# Nanobody edits against an ArnR1-like winged helix-turn-helix protein

The target was an ArnR1-like winged helix-turn-helix domain-containing protein from Sulfolobaceae.

Target sequence: MALFNKRKRDKYDIYHDILKACKNNVGGINKTRLMYSANLTFEVANKYLPLLEKCGLIIRKDNLYFITNKGEEVLQKLTRFKEIKGEMKEIVEKLKEELPH

Starting nanobody, numbered sequentially rather than by an antibody scheme: EVQLVESGGGQVETGGSLRLSCQASGSPANILAIAWFRQRPGKEREFVATIDFGDGIATYGSSVKGRFTISRDNAKSTVYLQMNSLKPEDTAVYYCYAELKDDNSWGQGTQVTVSS

Modelled complex:
């Protein structure tokens, strides 16, 4: 029944949500509030936060996370990508209703 | 170094209430926030609630908002999770988590079982 997990976020959705949470918190966001704001489990946060930090998209200072200028540029691209994915999903759903299985 | 001990878990019927306690010992002045996470069988640890030690603001996961309340006692060594209107979906091991400046700490977990 793998198709019933189709609402799980992909890694780009997770990157988007982390960067957006940091951007929305200009004074910095601690790890616990970041996990809540981006809907992260502890394991997902430990997987992705170090990756984003290594790539210079976020920085950690005094246990607060901040988005970088590079991170804001990438966030804009992720936001557009999420929008395009949504449009593709709608088209695919309509095609499935109209075309043979 | 901070050690966390949870208590107050148990079995309760749907619609019932439980109050979990998380007692911190060691160097509590270093705690930035205390949170509760829960882990259902075969699942990752999901966020339940947190209370920030700097501003005192409490934040809740969407599945528990309005039913659960996190609070801190006057002695500032114990954090509580009041769980009302419990549902079978709330059945999990509940973990207390402390965020420190350069580290973090987990409690051992306490089982909450909500029967139909």
């Amino acid at each position: 029944m793998a198709l019933f997990n189709k609402r799980k976020r992909d890694k780009y959705d997770i990157y988007h949500d982390i960067l957006k949470a940091c951007k929305n918190n200009v004074g910095g966001i601690n790890k616990t509030r970041l996990m809540y704001s981006a809907n992260l489990t502890f394991e997902v946060a430990n997987k992705y936060l170090p990756l984003l930090e290594k790539c210079g998209l976020i920085i950690r200072k005094d246990n607060l996370y901040f988005i970088t200028n590079k991170g804001e540029e990438v966030l804009q691209k992720l936001t557009r990508f999420k929008e395009i994915k949504g449009e593709m999903k709608e088209i695919v759903e309509k095609l499935k209703e109209e075309l043979p299985h | 170094e901070v050690q966390l001990v949870e208590s107050g878990g148990g079995q309760v019927e749907t619609g019932g209430s439980l109050r979990l306690s998380c007692q911190a010992s060691g160097s509590p002045a270093n705690i930035l926030a205390i949170a509760w996470f829960r882990q259902r069988p075969g699942k990752e640890r999901e966020f339940v609630a947190t209370i920030d030690f700097g501003d005192g603001i409490a934040t809740y996961g969407s599945s528990v908002k309005g039913r659960f309340t996190i609070s801190r006692d006057n002695a500032k060594s114990t954090v509580y999770l009041q769980m009302n209107s419990l549902k079978p979906e709330d059945t999990a091991v509940y973990y207390c988590y402390a965020e420190l400046k350069d580290d973090n700490s987990w409690g051992q977990g306490t089982q909450v079982t909500v029967s139909s």

All structures and outcomes were computational predictions, and none was measured.

## 1. Variant A35N/T59V

In the starting binder, A35 (CDR1) grazed target T32, and T59 (CDR2) rested against target Y36. The variant ranked better and became the incumbent. N35 packed against and hydrogen-bonded to T32, a plausible source of the gain, while V59 kept the Y36 contact. Elsewhere, binder L32 reached target L64, and binder F37 and E99 packed against T32, while contacts with target M35 and T41 were lost.

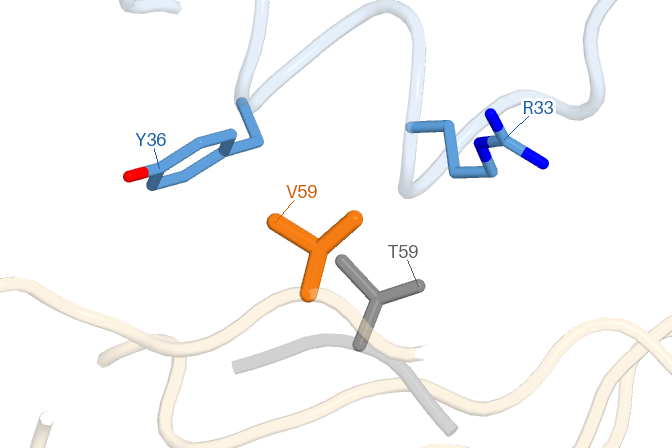
T59V beside target R33 and Y36, with the old side chain gray, the new one orange and target residues blue. In every panel, a dashed line is a polar contact in that particular model; the description keeps to bonds found in a majority of the models.

## 2. Variant D55H/N104G

Binder D55 (CDR2) formed a salt bridge with target R33, and N104 (CDR3) hydrogen-bonded to target N63. The pair was predicted to be highly damaging, and no reliable complex emerged. Glycine has no side chain to offer N63, which may have contributed.

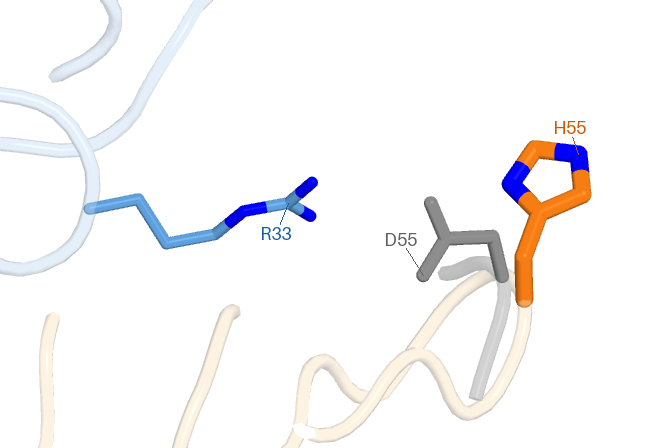
D55H overlaid on the earlier pose, beside target R33.

## 3. Variant T50N/Y97W

Binder T50 (CDR2) lightly touched target T32 and R33, while Y97 (CDR3) lay against target F42. This variant ranked worse than the incumbent. W97 retained the F42 contact, and N50 packed against T32 and hydrogen-bonded to R33. Binder D52 gained a hydrogen bond to target N30 but lost its salt bridge with R33, a loss that perhaps outweighed the new bonds.

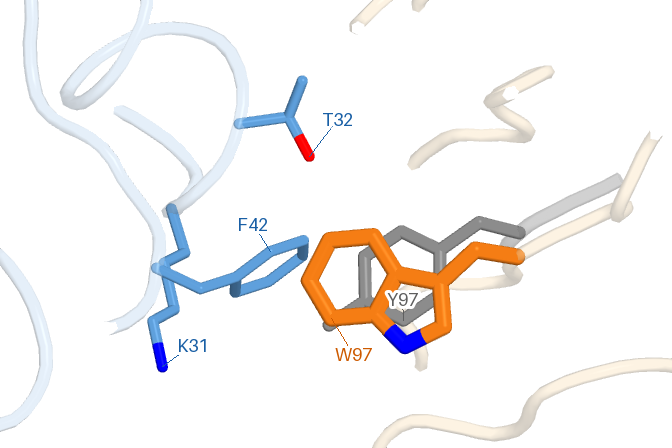
Y97W with target K31, T32 and F42.

## 4. Variant E99L/K101Y

In CDR3, E99 contacted target N30 and T32, hydrogen-bonding to the K31 and T32 backbone and the T32 side chain. Binder K101 lay against target D62 and shared a backbone hydrogen bond with N63. The variant ranked far worse and could not be placed confidently. Leucine's side chain cannot accept hydrogen bonds, so it probably left those target backbone groups unsatisfied.

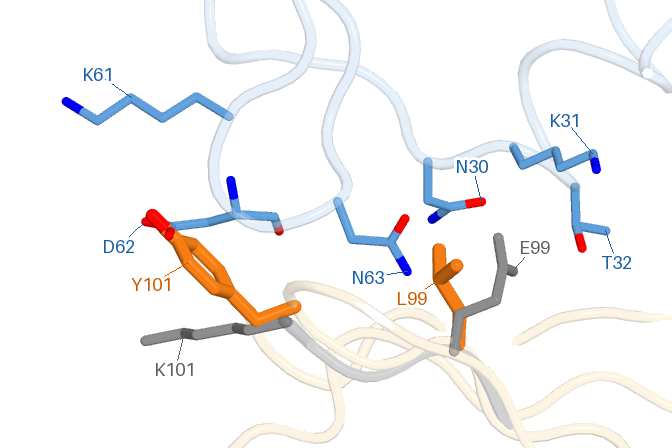
E99L/K101Y overlaid on the earlier pose, with target N30–T32 and K61–N63.

## 5. Variant N35A/K101R

Binder N35 hydrogen-bonded to target T32, and K101 contacted target D62 and N63. These edits were predicted to be severely damaging, leaving the binding geometry uncertain. Losing the T32 bond may have mattered, but the starting design had also carried A35, so the contacts did not explain the size of the drop.

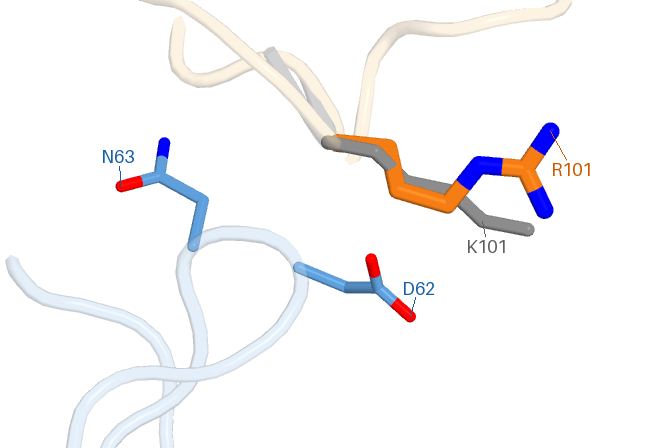
K101R beside target D62 and N63.

## 6. Variant A33L/E99L

A33 in CDR1 just reached target N30, while binder E99 held the hydrogen bonds to target K31 and T32. The result ranked far below the incumbent, with no dependable pose. Removal of the carboxylate was again a likely cause, although crowding by L33 could not be excluded.

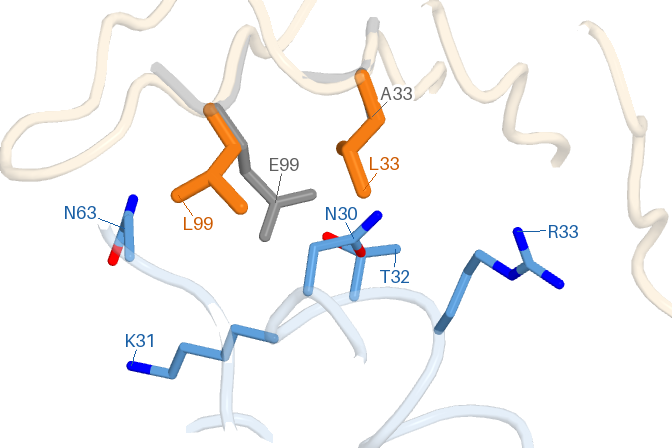
A33L/E99L overlaid on the earlier pose, with target N30–R33 and N63.

## 7. Variant T50L/N104T

Binder T50 skimmed target T32 and R33, and N104 hydrogen-bonded to target N63. The combination ranked much worse, and its placement was unresolved. Leucine may have suited this polar patch poorly, or the shorter, branched threonine may have missed N63.

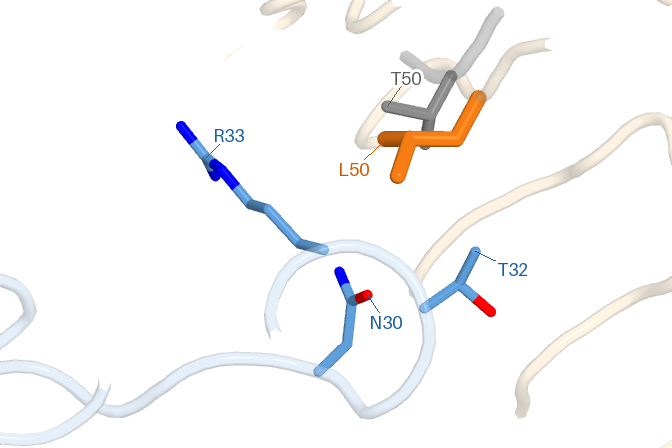
T50L near target N30, T32 and R33.

## 8. Variant N35D/T50R

Both binder positions faced target T32, N35 through a hydrogen bond and T50 through a marginal contact. Changing them was predicted to be very damaging and gave no trustworthy complex. Arginine could have crowded or repelled target R33, while aspartate lacks asparagine's hydrogen-bond donor.

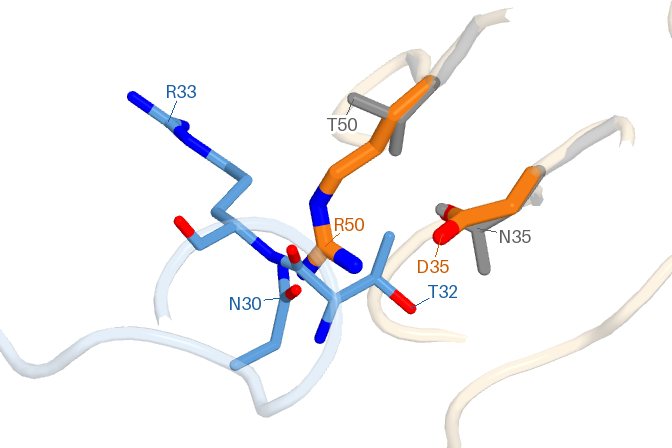
N35D/T50R overlaid on the earlier pose, with target N30, T32 and R33.

## 9. Variant N35L/N104H

Binder N35 and N104 hydrogen-bonded to target T32 and N63, respectively. Their replacement ranked far worse, without a reliable binding mode. Small amides may have fitted these polar partners better than leucine or a histidine ring, though neither edit was isolated.

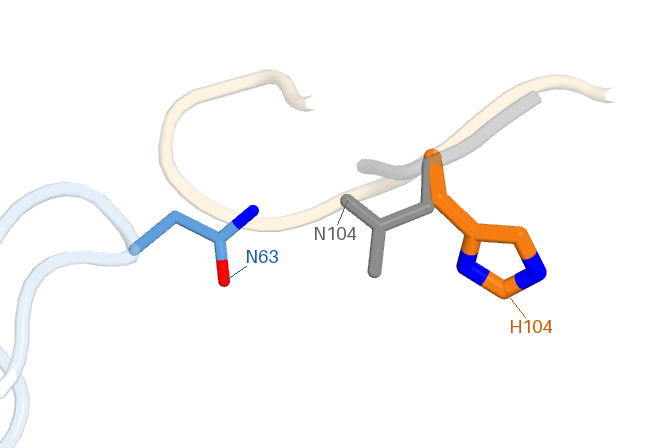
N104H overlaid on the earlier pose, beside target N63.

## 10. Variant Y97F/E99S

Binder Y97 packed against target F42, and E99 bonded to target K31 and T32. The prediction was strongly damaging, with the pose left in doubt. Phenylalanine preserved the aromatic ring, so short, uncharged serine seemed the likelier cause, although the tyrosine hydroxyl may also have mattered.

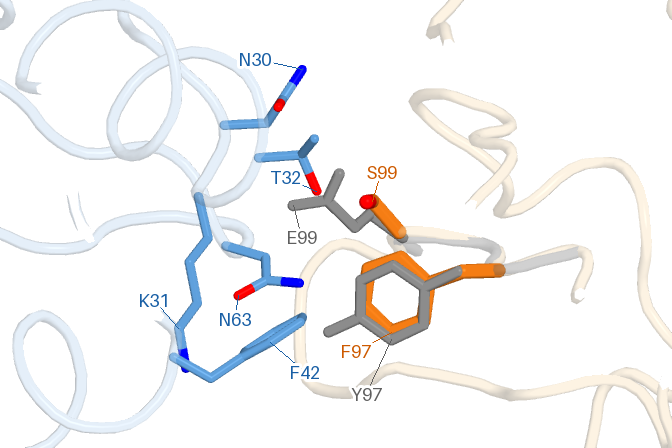
Y97F/E99S overlaid on the earlier pose, with target N30–T32, F42 and N63.

## 11. Variant E99D/K101R

Binder E99 engaged target N30 through T32, while K101 met target D62 and N63. This pair was predicted to be advantageous, and both edits entered the incumbent. D99 preserved the hydrogen bonds to K31 and T32. R101 only brushed D62 and N63, and binder D55 lost its salt bridge with target R33. Since K101R had also appeared in variant 5, a better fit of the shorter carboxylate was a possible explanation, but the contacts showed no clear gain.

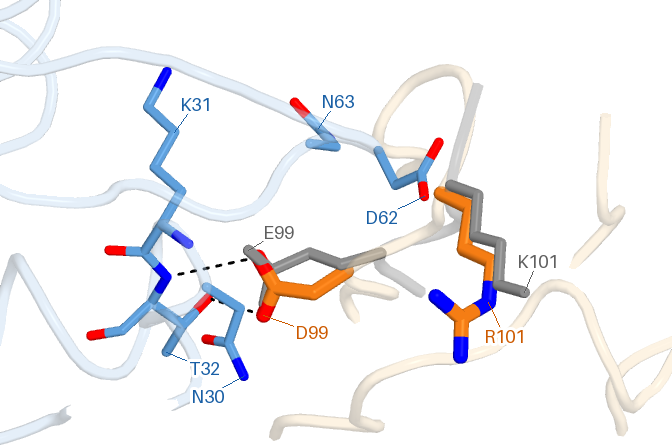
E99D/K101R with target N30–T32, D62 and N63.

## 12. Variant D52R/Y97F

D52 in CDR2 formed a salt bridge with target R33, and binder Y97 rested on target F42. The variant ranked far worse than the new incumbent and had no convincing placement. Charge reversal probably turned attraction to R33 into repulsion, although Y97F could have shared the responsibility.

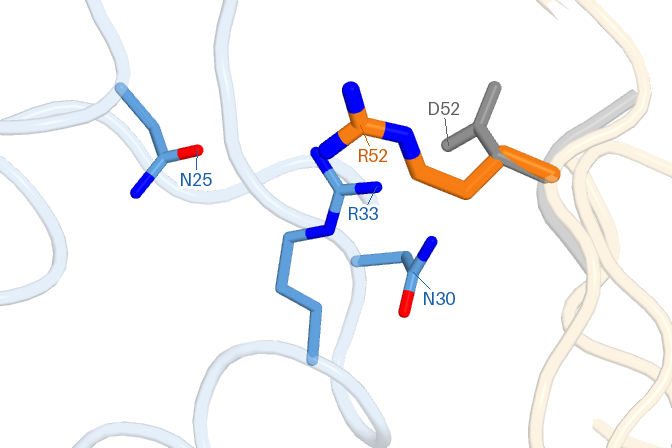
D52R overlaid on the earlier pose, with target N25, N30 and R33.

## 13. Variant Y97S/D102M

Within CDR3, Y97 contacted target F42, whereas D102 scarcely reached target N63. The edits were predicted to be highly damaging, and no interface could be assigned reliably. Serine presumably gave up the aromatic packing against F42; the role of methionine was unclear.

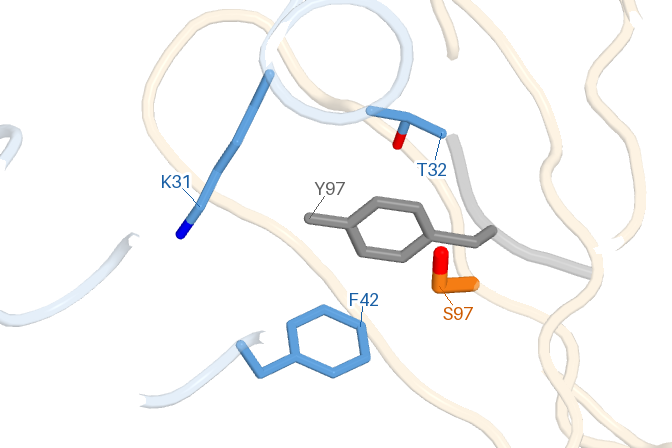
Y97S near target K31, T32 and F42.

## 14. Variant N35K/D55F

Binder N35 hydrogen-bonded to target T32, while D55 now only grazed target R33. This design ranked much worse, with an uncertain pose. Lysine may have been too long for the space beside T32, and phenylalanine removed a negative charge near R33.

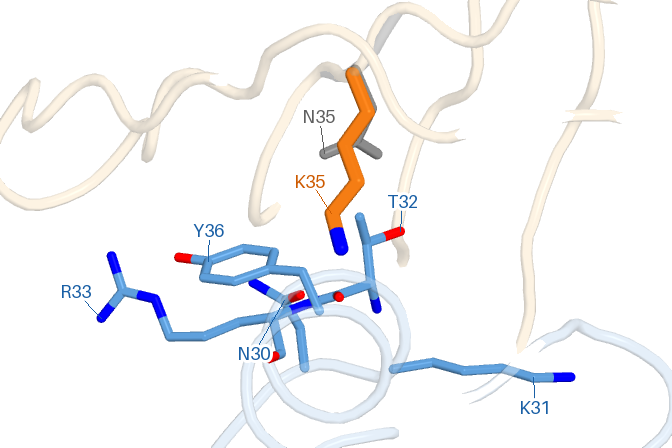
N35K overlaid on the earlier pose, with target N30–R33 and Y36.

## 15. Variant D52Y/R101N

Binder D52 paired with the charge of target R33, and R101 lightly touched target D62 and N63. The variant ranked far below the incumbent and yielded no credible complex. As in variants 3 and 12, losing the D52 salt bridge was a plausible cause.

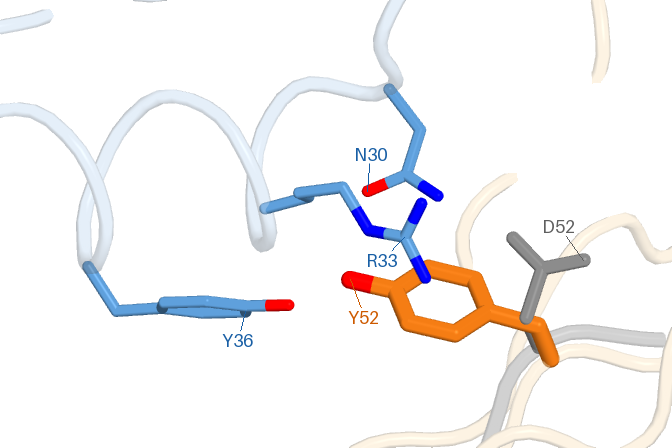
D52Y overlaid on the earlier pose, with target N30, R33 and Y36.

## 16. Variant I57R/V59A

In CDR2, I57 made slight contact with target R33, and V59 lay against target Y36. The variant ranked better, and both edits were kept. R57 hydrogen-bonded to target N25, packed against R33 and made a backbone hydrogen bond with it. A59 still touched Y36, and binder D52 gained a hydrogen bond to target N30. The added polar contacts probably outweighed the repulsion between the neighboring arginines.

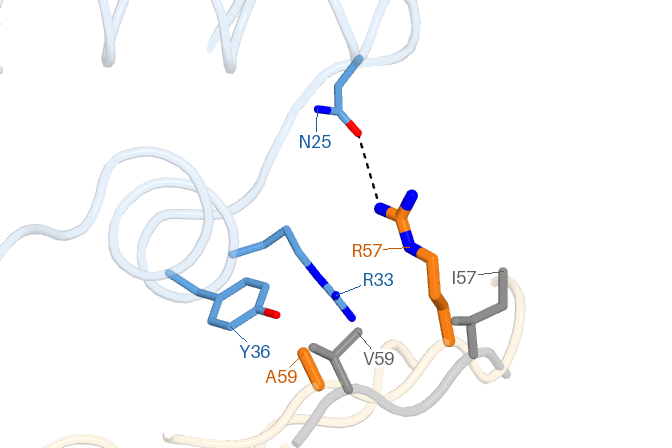
I57R/V59A with target N25, R33 and Y36.

## Final design and target preferences

Variant 16 was the best overall. It carried A35N/I57R/T59A/E99D/K101R and ranked far better than the start, with a confidently predicted interface.

Final sequence: EVQLVESGGGQVETGGSLRLSCQASGSPANILAINWFRQRPGKEREFVATIDFGDGRAAYGSSVKGRFTISRDNAKSTVYLQMNSLKPEDTAVYYCYADLRDDNSWGQGTQVTVSS

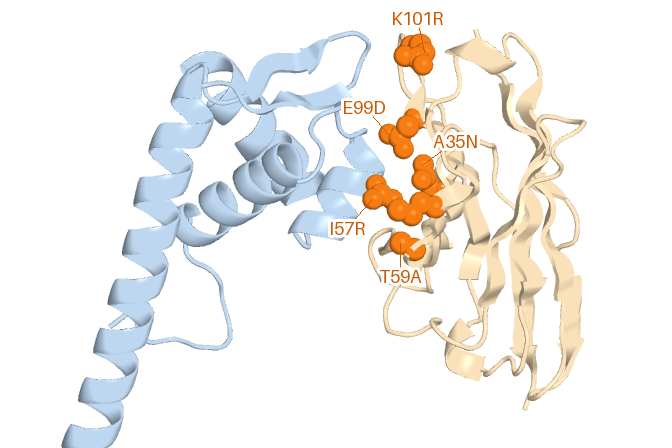
The final complex, with the target pale blue, the binder pale orange and side chains that differ from the start as orange spheres.

Because edits came in pairs, preferences at single positions remained inferences. The predictions favored a polar network around target N30–R33: a carboxylate at binder 99 for the K31 and T32 backbone, asparagine at 35 for T32, and aspartate at 52 for R33. Binder R57 extended this network to target N25, and binder N104 bonded to target N63.

The favored designs also kept aromatic packing, with binder F37, Y97 and W106 against target F42, and binder F47 plus a small residue at 59 against target Y36. The framework aromatics were never varied.

The predictions disfavored variants that removed the acid at binder 52 or 99, replaced N35, Y97 or N104, or enlarged T50.